# Fitting a nanobody to a single-stranded DNA-binding protein

How do you grip a surface that is greasy in one place and charged right next door? Nonpolar side chains gain from being covered, while charged ones pay for losing their water unless the binder offers a partner. That is our problem with the single-stranded DNA-binding protein from Actinomycetes, represented here by what may be just one domain.

Our target is: MAGETTLTLAGNLVDDPELRFTPAGHAVAKFRVASTPRTFDKQTNEWKDGDSLFLTVSCWRKLAENVAESLKRGARVIVTGRLTQRSYDDREGVKRTVYEIEADDVAASLQRATAHITKAGRDNGAQQQAQQWSSQQNEAWNTGPGY

Our starting nanobody is: QVQLQESGGGLVQAGGSLRLSCAASGGTGNIYSMAWFRQAPGKAREFAAGILWSSGITDYEDSVKGRFTISRDNAKNTMYLQMNSLKPEDTAVYYCAAEGYENAYGPGPRPSDYYWGKGTQVTVSS

The two are predicted to dock like this:
């Protein structure tokens, strides 16, 4: 039984994704997402920001590469994945617990932005440029994704 | 399947330089990433430097950062490791490794199977 806790989090990147290789040689990207709910305050008749939730997101392998190439600090995203916990003893011997998301997917939110989609691929330098050019020329069509 | 052939190893004095090459053949359109690992006598094989094949993004183990530079030539399917300011501690068998796209997608952190070269010896004398 997996027993995992899945979640969906929407928010904004606090920092640029940092793509690294682990000591075992696996590509990973990490970034923090700030999710700031807004609540309606009946006394002022205004929407107000609530407290922000900050979570670190880890993405692996090709997803990590695509995230690092596509997203920067401030971008709004929707992240789906598993909430994980790890504990460690800090320098003073105090046990600390941190919560992170191991992402299954990261999507750019179009709530306040537009996007041009480039198909990611393993051998696509010249194809990628040609495909982007073709997609831009066909943007007014019913292609939707912009390929 | 991807096959990997290292070259460029040898004996060099401390402070010297070497350039390693790794030529990939067979199924090379399937390469997602490549890396150099090294194995010193009596130690486990350890990551030294890596490169994502399409984007060219690189990373390094701390002890080699600033001295080693990984690069690639996609047209020749060849990866390079320029090793400068070599130290006796850099003495090891250096292995070329490649990760294919069949393991590049999927949930969460998990091991990927590497294709491995046979290794090339680098010996740094004092």
């Amino acid at each position: 039984m997996a027993g995992e806790t899945t979640l969906t989090l929407a928010g904004n990147l606090v920092d640029d994704p940092e793509l690294r290789f682990t000591p075992a040689g696996h590509a990973v990207a990490k970034f923090r997402v700030a999710s700031t709910p807004r609540t309606f305050d009946k006394q002022t008749n205004e929407w107000k920001d609530g407290d922000s939730l900050f979570l670190t997101v880890s993405c692996w392998r090709k997803l990590a590469e695509n995230v690092a190439e596509s997203l920067k600090r401030g971008a709004r995203v929707i992240v789906t994945g598993r909430l994980t916990q790890r504990s460690y003893d800090d320098r003073e011997g105090v046990k600390r617990t941190v919560y992170e998301i191991e992402a299954d997917d990261v999507a750019a939110s179009l709530q306040r932005a537009t996007a041009h989609i480039t198909k990611a691929g393993r051998d696509n330098g010249a194809q990628q440029q040609a495909q982007q050019w073709s997609s831009q020329q066909n943007e007014a069509w019913n292609t939707g994704p912009g390929y | 399947q991807v096959q990997l052939q290292e070259s460029g190893g040898g004996l060099v004095q401390a402070g010297g330089s070497l350039r390693l090459s790794c030529a990939a053949s067979g199924g090379t359109g399937n390469i997602y990433s490549m890396a150099w690992f090294r194995q010193a006598p009596g130690k486990a094989r350890e990551f030294a430097a890596g490169i994502l094949w399409s984007s060219g993004i690189t990373d390094y183990e701390d002890s080699v950062k600033g001295r080693f530079t990984i690069s690639r030539d996609n047209a020749k399917n060849t990866m390079y490791l320029q090793m400068n300011s070599l130290k006796p501690e850099d003495t090891a068998v250096y292995y070329c490794a490649a990760e294919g796209y069949e393991n590049a997608y999927g949930p969460g952190p998990r091991p990927s199977d590497y294709y491995w070269g046979k290794g090339t010896q680098v010996t740094v004398s004092s």

Every structure and every gain or loss in binding comes from calculation, and none has been checked by experiment. Numbering is sequential along each chain, with no antibody scheme.

At the outset, the binder's CDR2 and nearby framework cover the target's stretch from Leu19 to Gly25, while CDR1 and CDR3 meet its Arg61 and Lys62. We compare each mutant with the working design, the best one so far.

## Tyr32→Pro

We begin in CDR1 with Tyr32→Pro, which is predicted to be harmful. The tyrosine rests against the target's Arg61 and Lys62 and hydrogen-bonds to their backbone. Proline has neither the reach nor the hydroxyl for that, although the mutant cannot be placed reliably enough to show what happens.

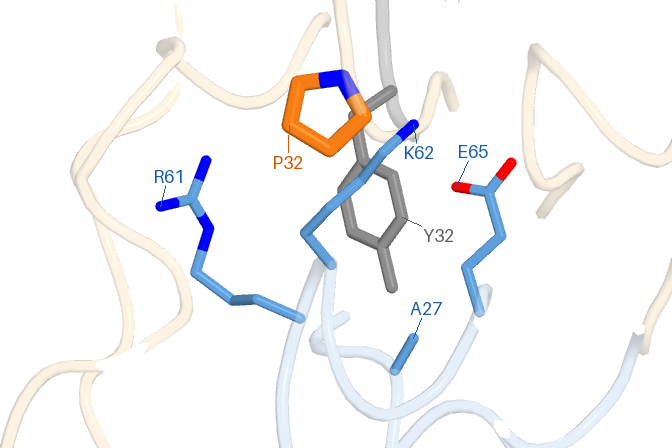
Tyr32→Pro near the target's Arg61, Lys62 and Glu65, with the old side chain gray, the new one orange and target residues blue. In every panel, a dashed line is a polar contact in that particular model; only those that persist from model to model count as bonds in the text.

## Ile51→Asp and Asp59→Tyr

The calculation disfavors this pair of CDR2 replacements, Ile51→Asp and Asp59→Tyr. Ile51 only grazes the target's Phe21, whereas Asp59 forms a salt bridge with its Arg20 and a hydrogen bond to the Phe21 backbone. The mutant's position is uncertain, and we cannot divide the blame from this result.

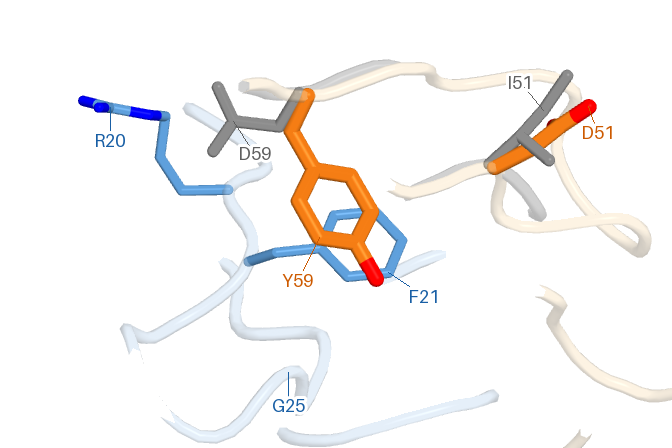
Ile51→Asp and Asp59→Tyr, laid onto the earlier pose beside the target's Arg20, Phe21 and Gly25.

## Pro107→Ser

Over in CDR3, Pro107→Ser is expected to help. Proline merely skims the target's Arg61, Arg82 and Asp104; serine hydrogen-bonds to Arg82. Elsewhere, the binder's Tyr32 gains a hydrogen bond to the target's Glu65. A small polar residue seems to suit these charged surroundings, and serine enters the working design.

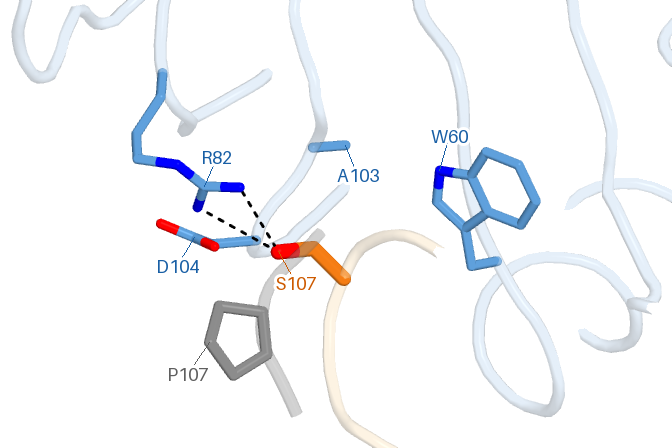
Pro107→Ser near the target's Trp60, Arg82 and Asp104.

## Ile57→Phe

Ile57→Phe, in CDR2, is expected to enhance affinity greatly. Isoleucine reaches only the target's Leu19, but phenylalanine spreads across Leu19, Arg20 and Phe21. The broad ring probably covers this largely nonpolar patch more completely. The binder's Leu52 also picks up the target's Ala27. We carry Phe57 forward.

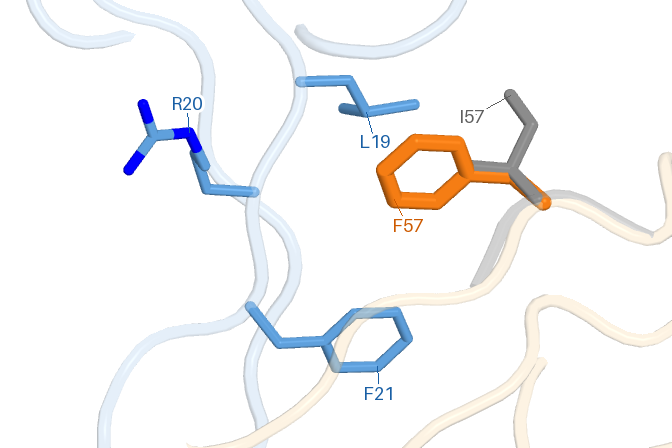
Ile57→Phe beside the target's Leu19, Arg20 and Phe21, with the old binder laid onto the new pose.

## Ser55→Met

Nearby, Ser55→Met is expected to hurt. In the working design, the serine's backbone hydrogen-bonds to the target's Asn124. Methionine instead lies against the target's Leu19, Glu65 and Glu69, and the binder's Tyr32 loses hold of Glu65. A greasy chain beside carboxylates may be a poor trade for those polar contacts, so serine stays.

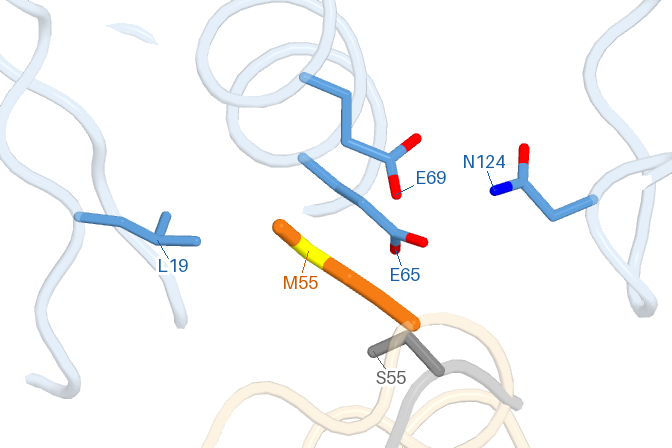
Ser55→Met among the target's Leu19, Glu65, Glu69 and Asn124.

## Phe57→Leu

Phe57→Leu is predicted to be very harmful. Leucine keeps the target's Leu19 but gives up Arg20 and Phe21, much like the original isoleucine. Being hydrophobic is apparently not enough here; the ring's size and shape seem to matter.

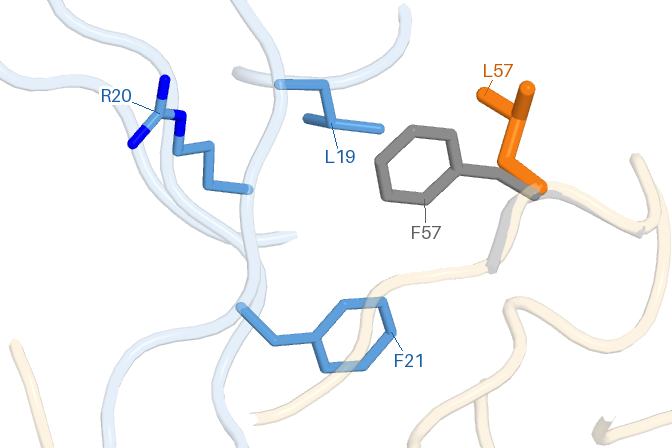
Phe57→Leu beside the target's Leu19, Arg20 and Phe21.

## Gly50→Pro and Glu99→Ala

Together, Gly50→Pro in CDR2 and Glu99→Ala in CDR3 are strongly disfavored by the calculation. Gly50 has little contact with the target, but Glu99 hydrogen-bonds to its His26 and pairs with its Arg61. Alanine can do neither, and proline could strain the binder's backbone. With no trustworthy pose for the mutant, both explanations stay open.

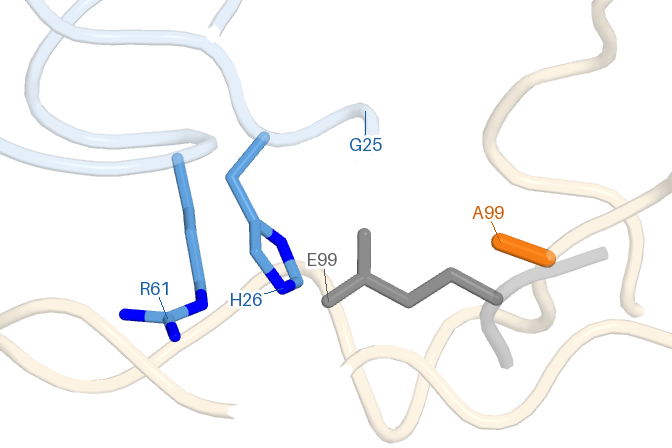
Glu99→Ala near the target's Gly25, His26 and Arg61.

## Ser112→Gln

The CDR3 replacement Ser112→Gln is predicted to be harmless, with no clear benefit. Serine brushes the target's His26, and the longer glutamine brushes His26 and Arg61 without forming anything firm. We keep the working design as it is.

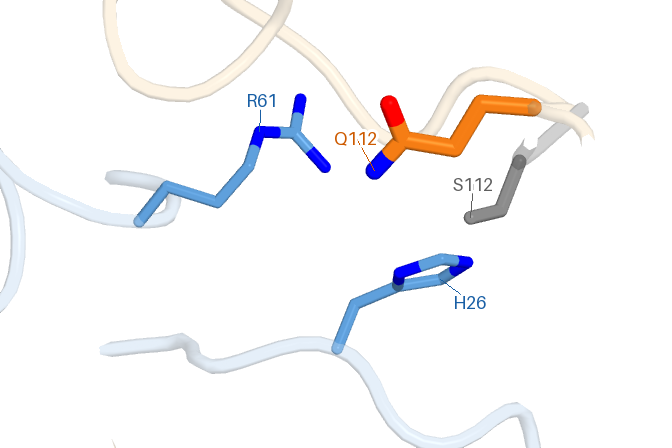
Ser112→Gln near the target's His26 and Arg61.

## Glu99→Pro

On its own, Glu99→Pro is expected to reduce affinity sharply. The links to the target's His26 and Arg61 disappear, and proline finds no lasting contact. The binder's Tyr32 also loses hydrogen bonds to the target's Lys62 and Glu65, and new backbone bonds elsewhere do not make up the difference. The missing charge is a plausible cause, though proline may distort the loop too.

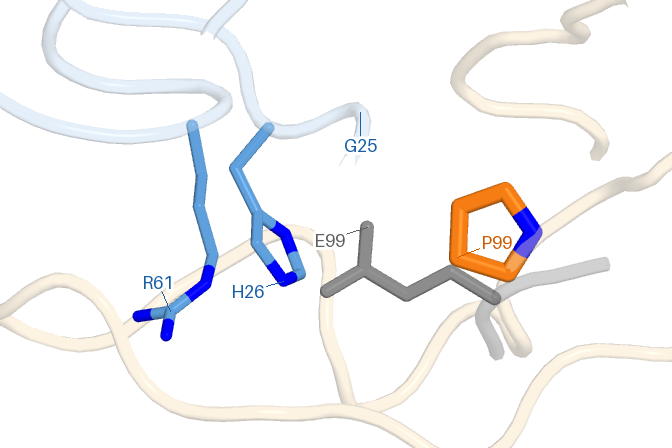
Glu99→Pro near the target's Gly25, His26 and Arg61.

## Asp59→Tyr

Now take Asp59→Tyr alone, which the calculation strongly disfavors. Aspartate sits against the target's Arg20 and Phe21 and hydrogen-bonds to the Phe21 backbone. The tyrosine mutant has no dependable placement, so we can only infer that a short acid fits this spot better than a bulky ring.

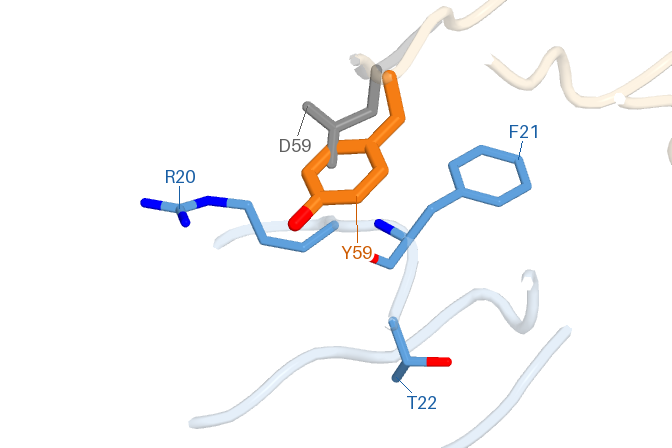
Asp59→Tyr, laid onto the earlier pose beside the target's Arg20, Phe21 and Thr22.

## Glu99→Gly and Ser107→Arg

Combining Glu99→Gly with Ser107→Arg in CDR3 is expected to hurt badly. Glycine abandons the target's His26 and Arg61. Arginine trades serine's hydrogen bonds to the target's Arg82 and Asp104 for salt bridges with Glu4 and Asp104, but also brings positive charge close to Arg82. Either replacement could be costly, though every mutant lacking Glu99 has fared poorly.

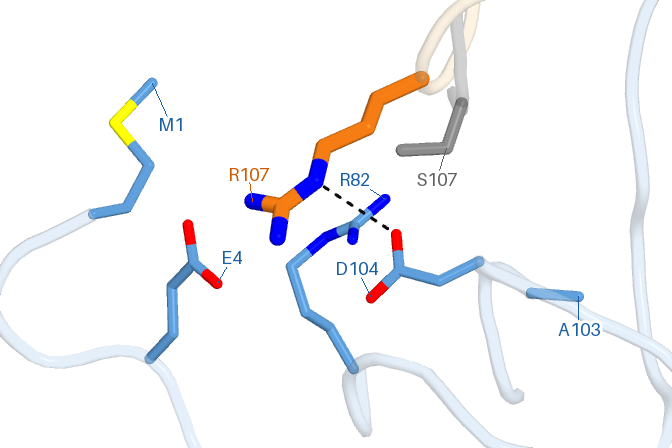
Ser107→Arg among the target's Glu4, Arg82 and Asp104.

## Tyr32→Asp

Back in CDR1, Tyr32→Asp is predicted to be very harmful. Aspartate forms a salt bridge with the target's Lys62, but it also sits near the like-charged Glu65. Gone are the ring's contacts and the hydrogen bonds to Glu65 and the Arg61 and Lys62 backbone. As with proline, losing tyrosine's combination of surface and hydroxyl is the likely problem.

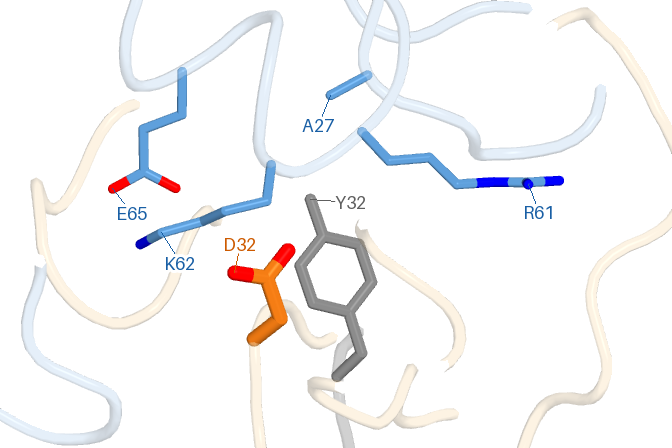
Tyr32→Asp near the target's Arg61, Lys62 and Glu65.

## Tyr101→Glu and Gly108→Ser

The CDR3 pair Tyr101→Glu and Gly108→Ser is favored by the calculation. Neither residue at 101 holds a stable target contact at this stage. At 108, glycine's backbone bond to the target's Arg61 gives way to a serine hydrogen bond with its Glu102.

The pose shifts as well. The binder's Asp113 now pairs with Arg61, and its Ser107 leaves Arg82 for a backbone bond to Arg61, while its Glu99 lets go of His26. We cannot credit either replacement alone, and both join the working design.

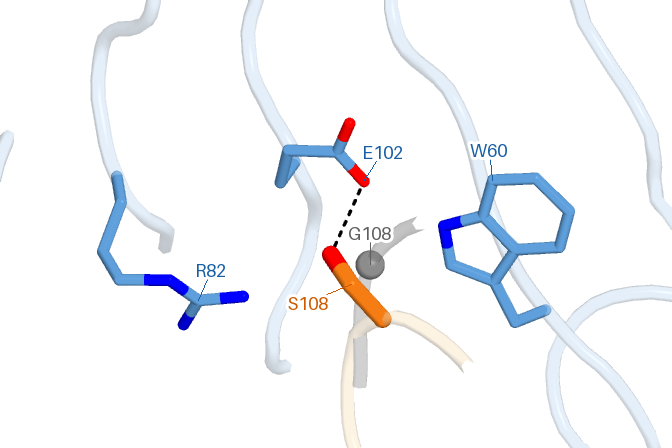
Gly108→Ser near the target's Trp60, Arg82 and Glu102.

## Phe57→Ile and Ser107→Pro

Restoring two starting residues, with Phe57→Ile and Ser107→Pro, is expected to reduce affinity substantially. Isoleucine retreats to the target's Leu19 alone, while proline preserves the backbone bond to its Arg61. The visible loss is at 57, in line with the earlier single replacements there, but proline may contribute.

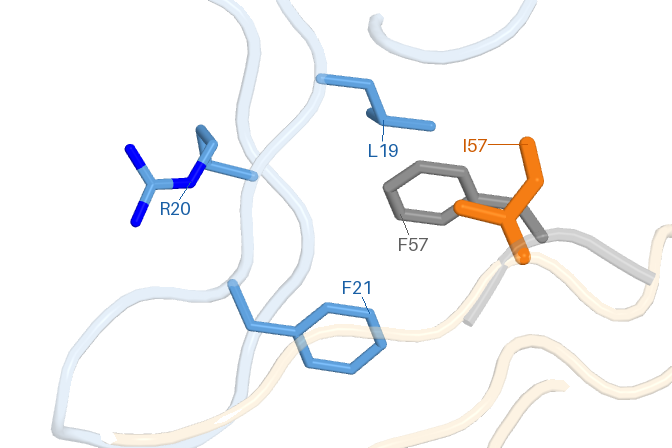
Phe57→Ile beside the target's Leu19, Arg20 and Phe21.

## Gly26→Arg

For Gly26→Arg in CDR1, the calculation shows no real preference. Glycine lies at the fringe of the target's Trp133 and Gln137. The pose moves, and arginine finds no consistent partner, so we stay with glycine.

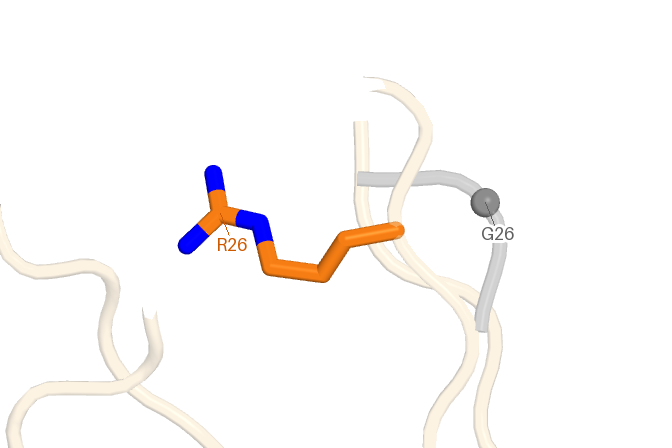
Gly26→Arg with the old binder laid onto the new pose, and no target residue near enough to draw.

## Gly106→Leu

Gly106→Leu, in CDR3, is expected neither to help nor to hurt. Leucine leans on the target's Arg61, where glycine had no regular contact. The neighbors rearrange: the binder's Ser107 turns to the target's Arg82 and Asp104, and its Ser108 swaps Glu102 for Arg61. Gains and losses seem to cancel, and we leave this replacement behind.

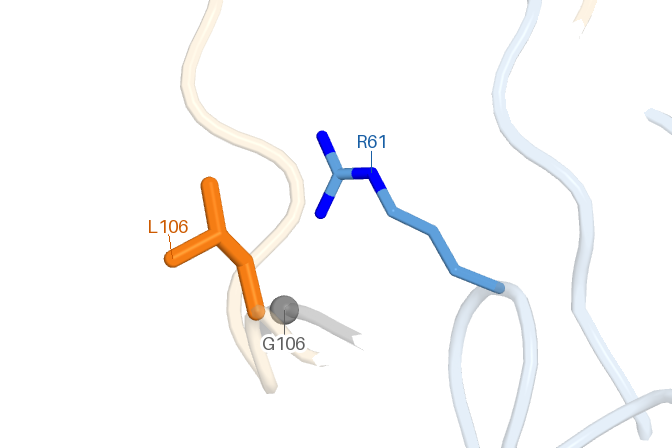
Gly106→Leu beside the target's Arg61.

## Ser55→Asp and Arg110→Phe

Ser55→Asp in CDR2, paired with Arg110→Phe in CDR3, is predicted to be harmful. Serine now only just reaches the target's Glu65, and aspartate puts a like charge beside it. At 110, both side chains make only glancing contact. The pose shifts, and the binder's Phe57 loses the target's Arg20. Repulsion is a reasonable suspect, but this pair does not isolate it.

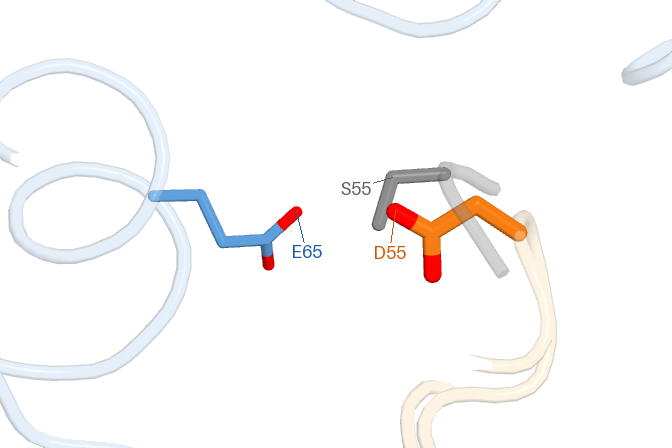
Ser55→Asp beside the target's Glu65.

## Pro111→Glu

Pro111→Glu, in CDR3, is predicted to be harmless but no improvement. Neither side chain engages the target in any sustained way, so the added charge apparently has nothing to work with. Proline remains.

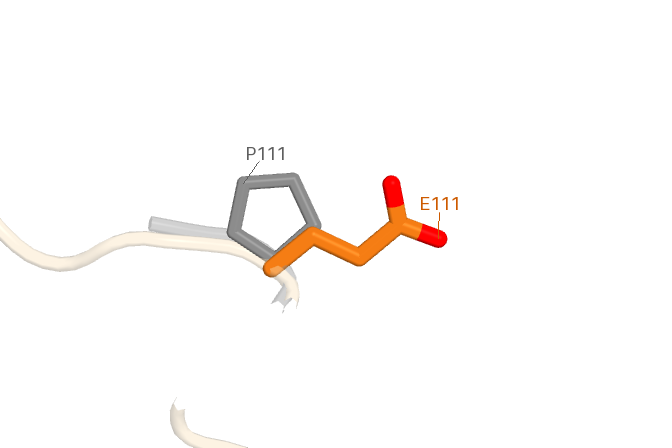
Pro111→Glu, with no target residue close enough to be shown.

## What this target wants from a binder

The best design carries Ile57→Phe, Tyr101→Glu, Pro107→Ser and Gly108→Ser. The calculation favors it strongly over the start, with moderate confidence in its interface.

Its sequence is: QVQLQESGGGLVQAGGSLRLSCAASGGTGNIYSMAWFRQAPGKAREFAAGILWSSGFTDYEDSVKGRFTISRDNAKNTMYLQMNSLKPEDTAVYYCAAEGEENAYGSSPRPSDYYWGKGTQVTVSS

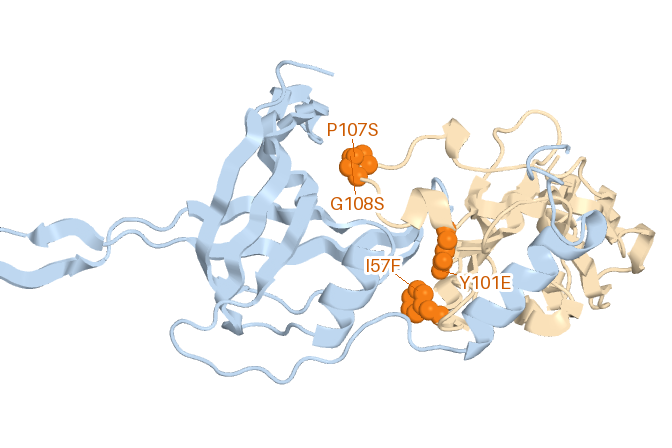
The whole final complex, with the target pale blue, the binder pale orange and side chains that differ from the start as orange spheres.

The predictions favor an aromatic ring at binder position 57, covering the target's Leu19, Arg20 and Phe21, with a short acid at 59 to meet Arg20 and the Phe21 backbone. They favor tyrosine at 32, where it can both lie against and hydrogen-bond to the target's Arg61, Lys62 and Glu65.

Around the target's Arg61, the preferred design offers acids at binder positions 99 and 113, with small polar serines at 107 and 108. The evidence is firmer for 99 and 107, since 113 is never varied and 108 changes only alongside 101. The model also places the binder's Phe37, Phe47 and Leu52 along the target's Phe21 to Ala27 stretch, and several other binder residues around its Trp133, but those contacts go untested.

What should we avoid? The predictions argue against smaller aliphatic residues at binder position 57, a bulky ring at 59, and giving up Tyr32 or Glu99. Position 55 seems best left as serine, with neither a long greasy chain nor, more tentatively, an acid facing the target's Glu65. The replacements tried at 26, 106, 111 and 112 make little predicted difference.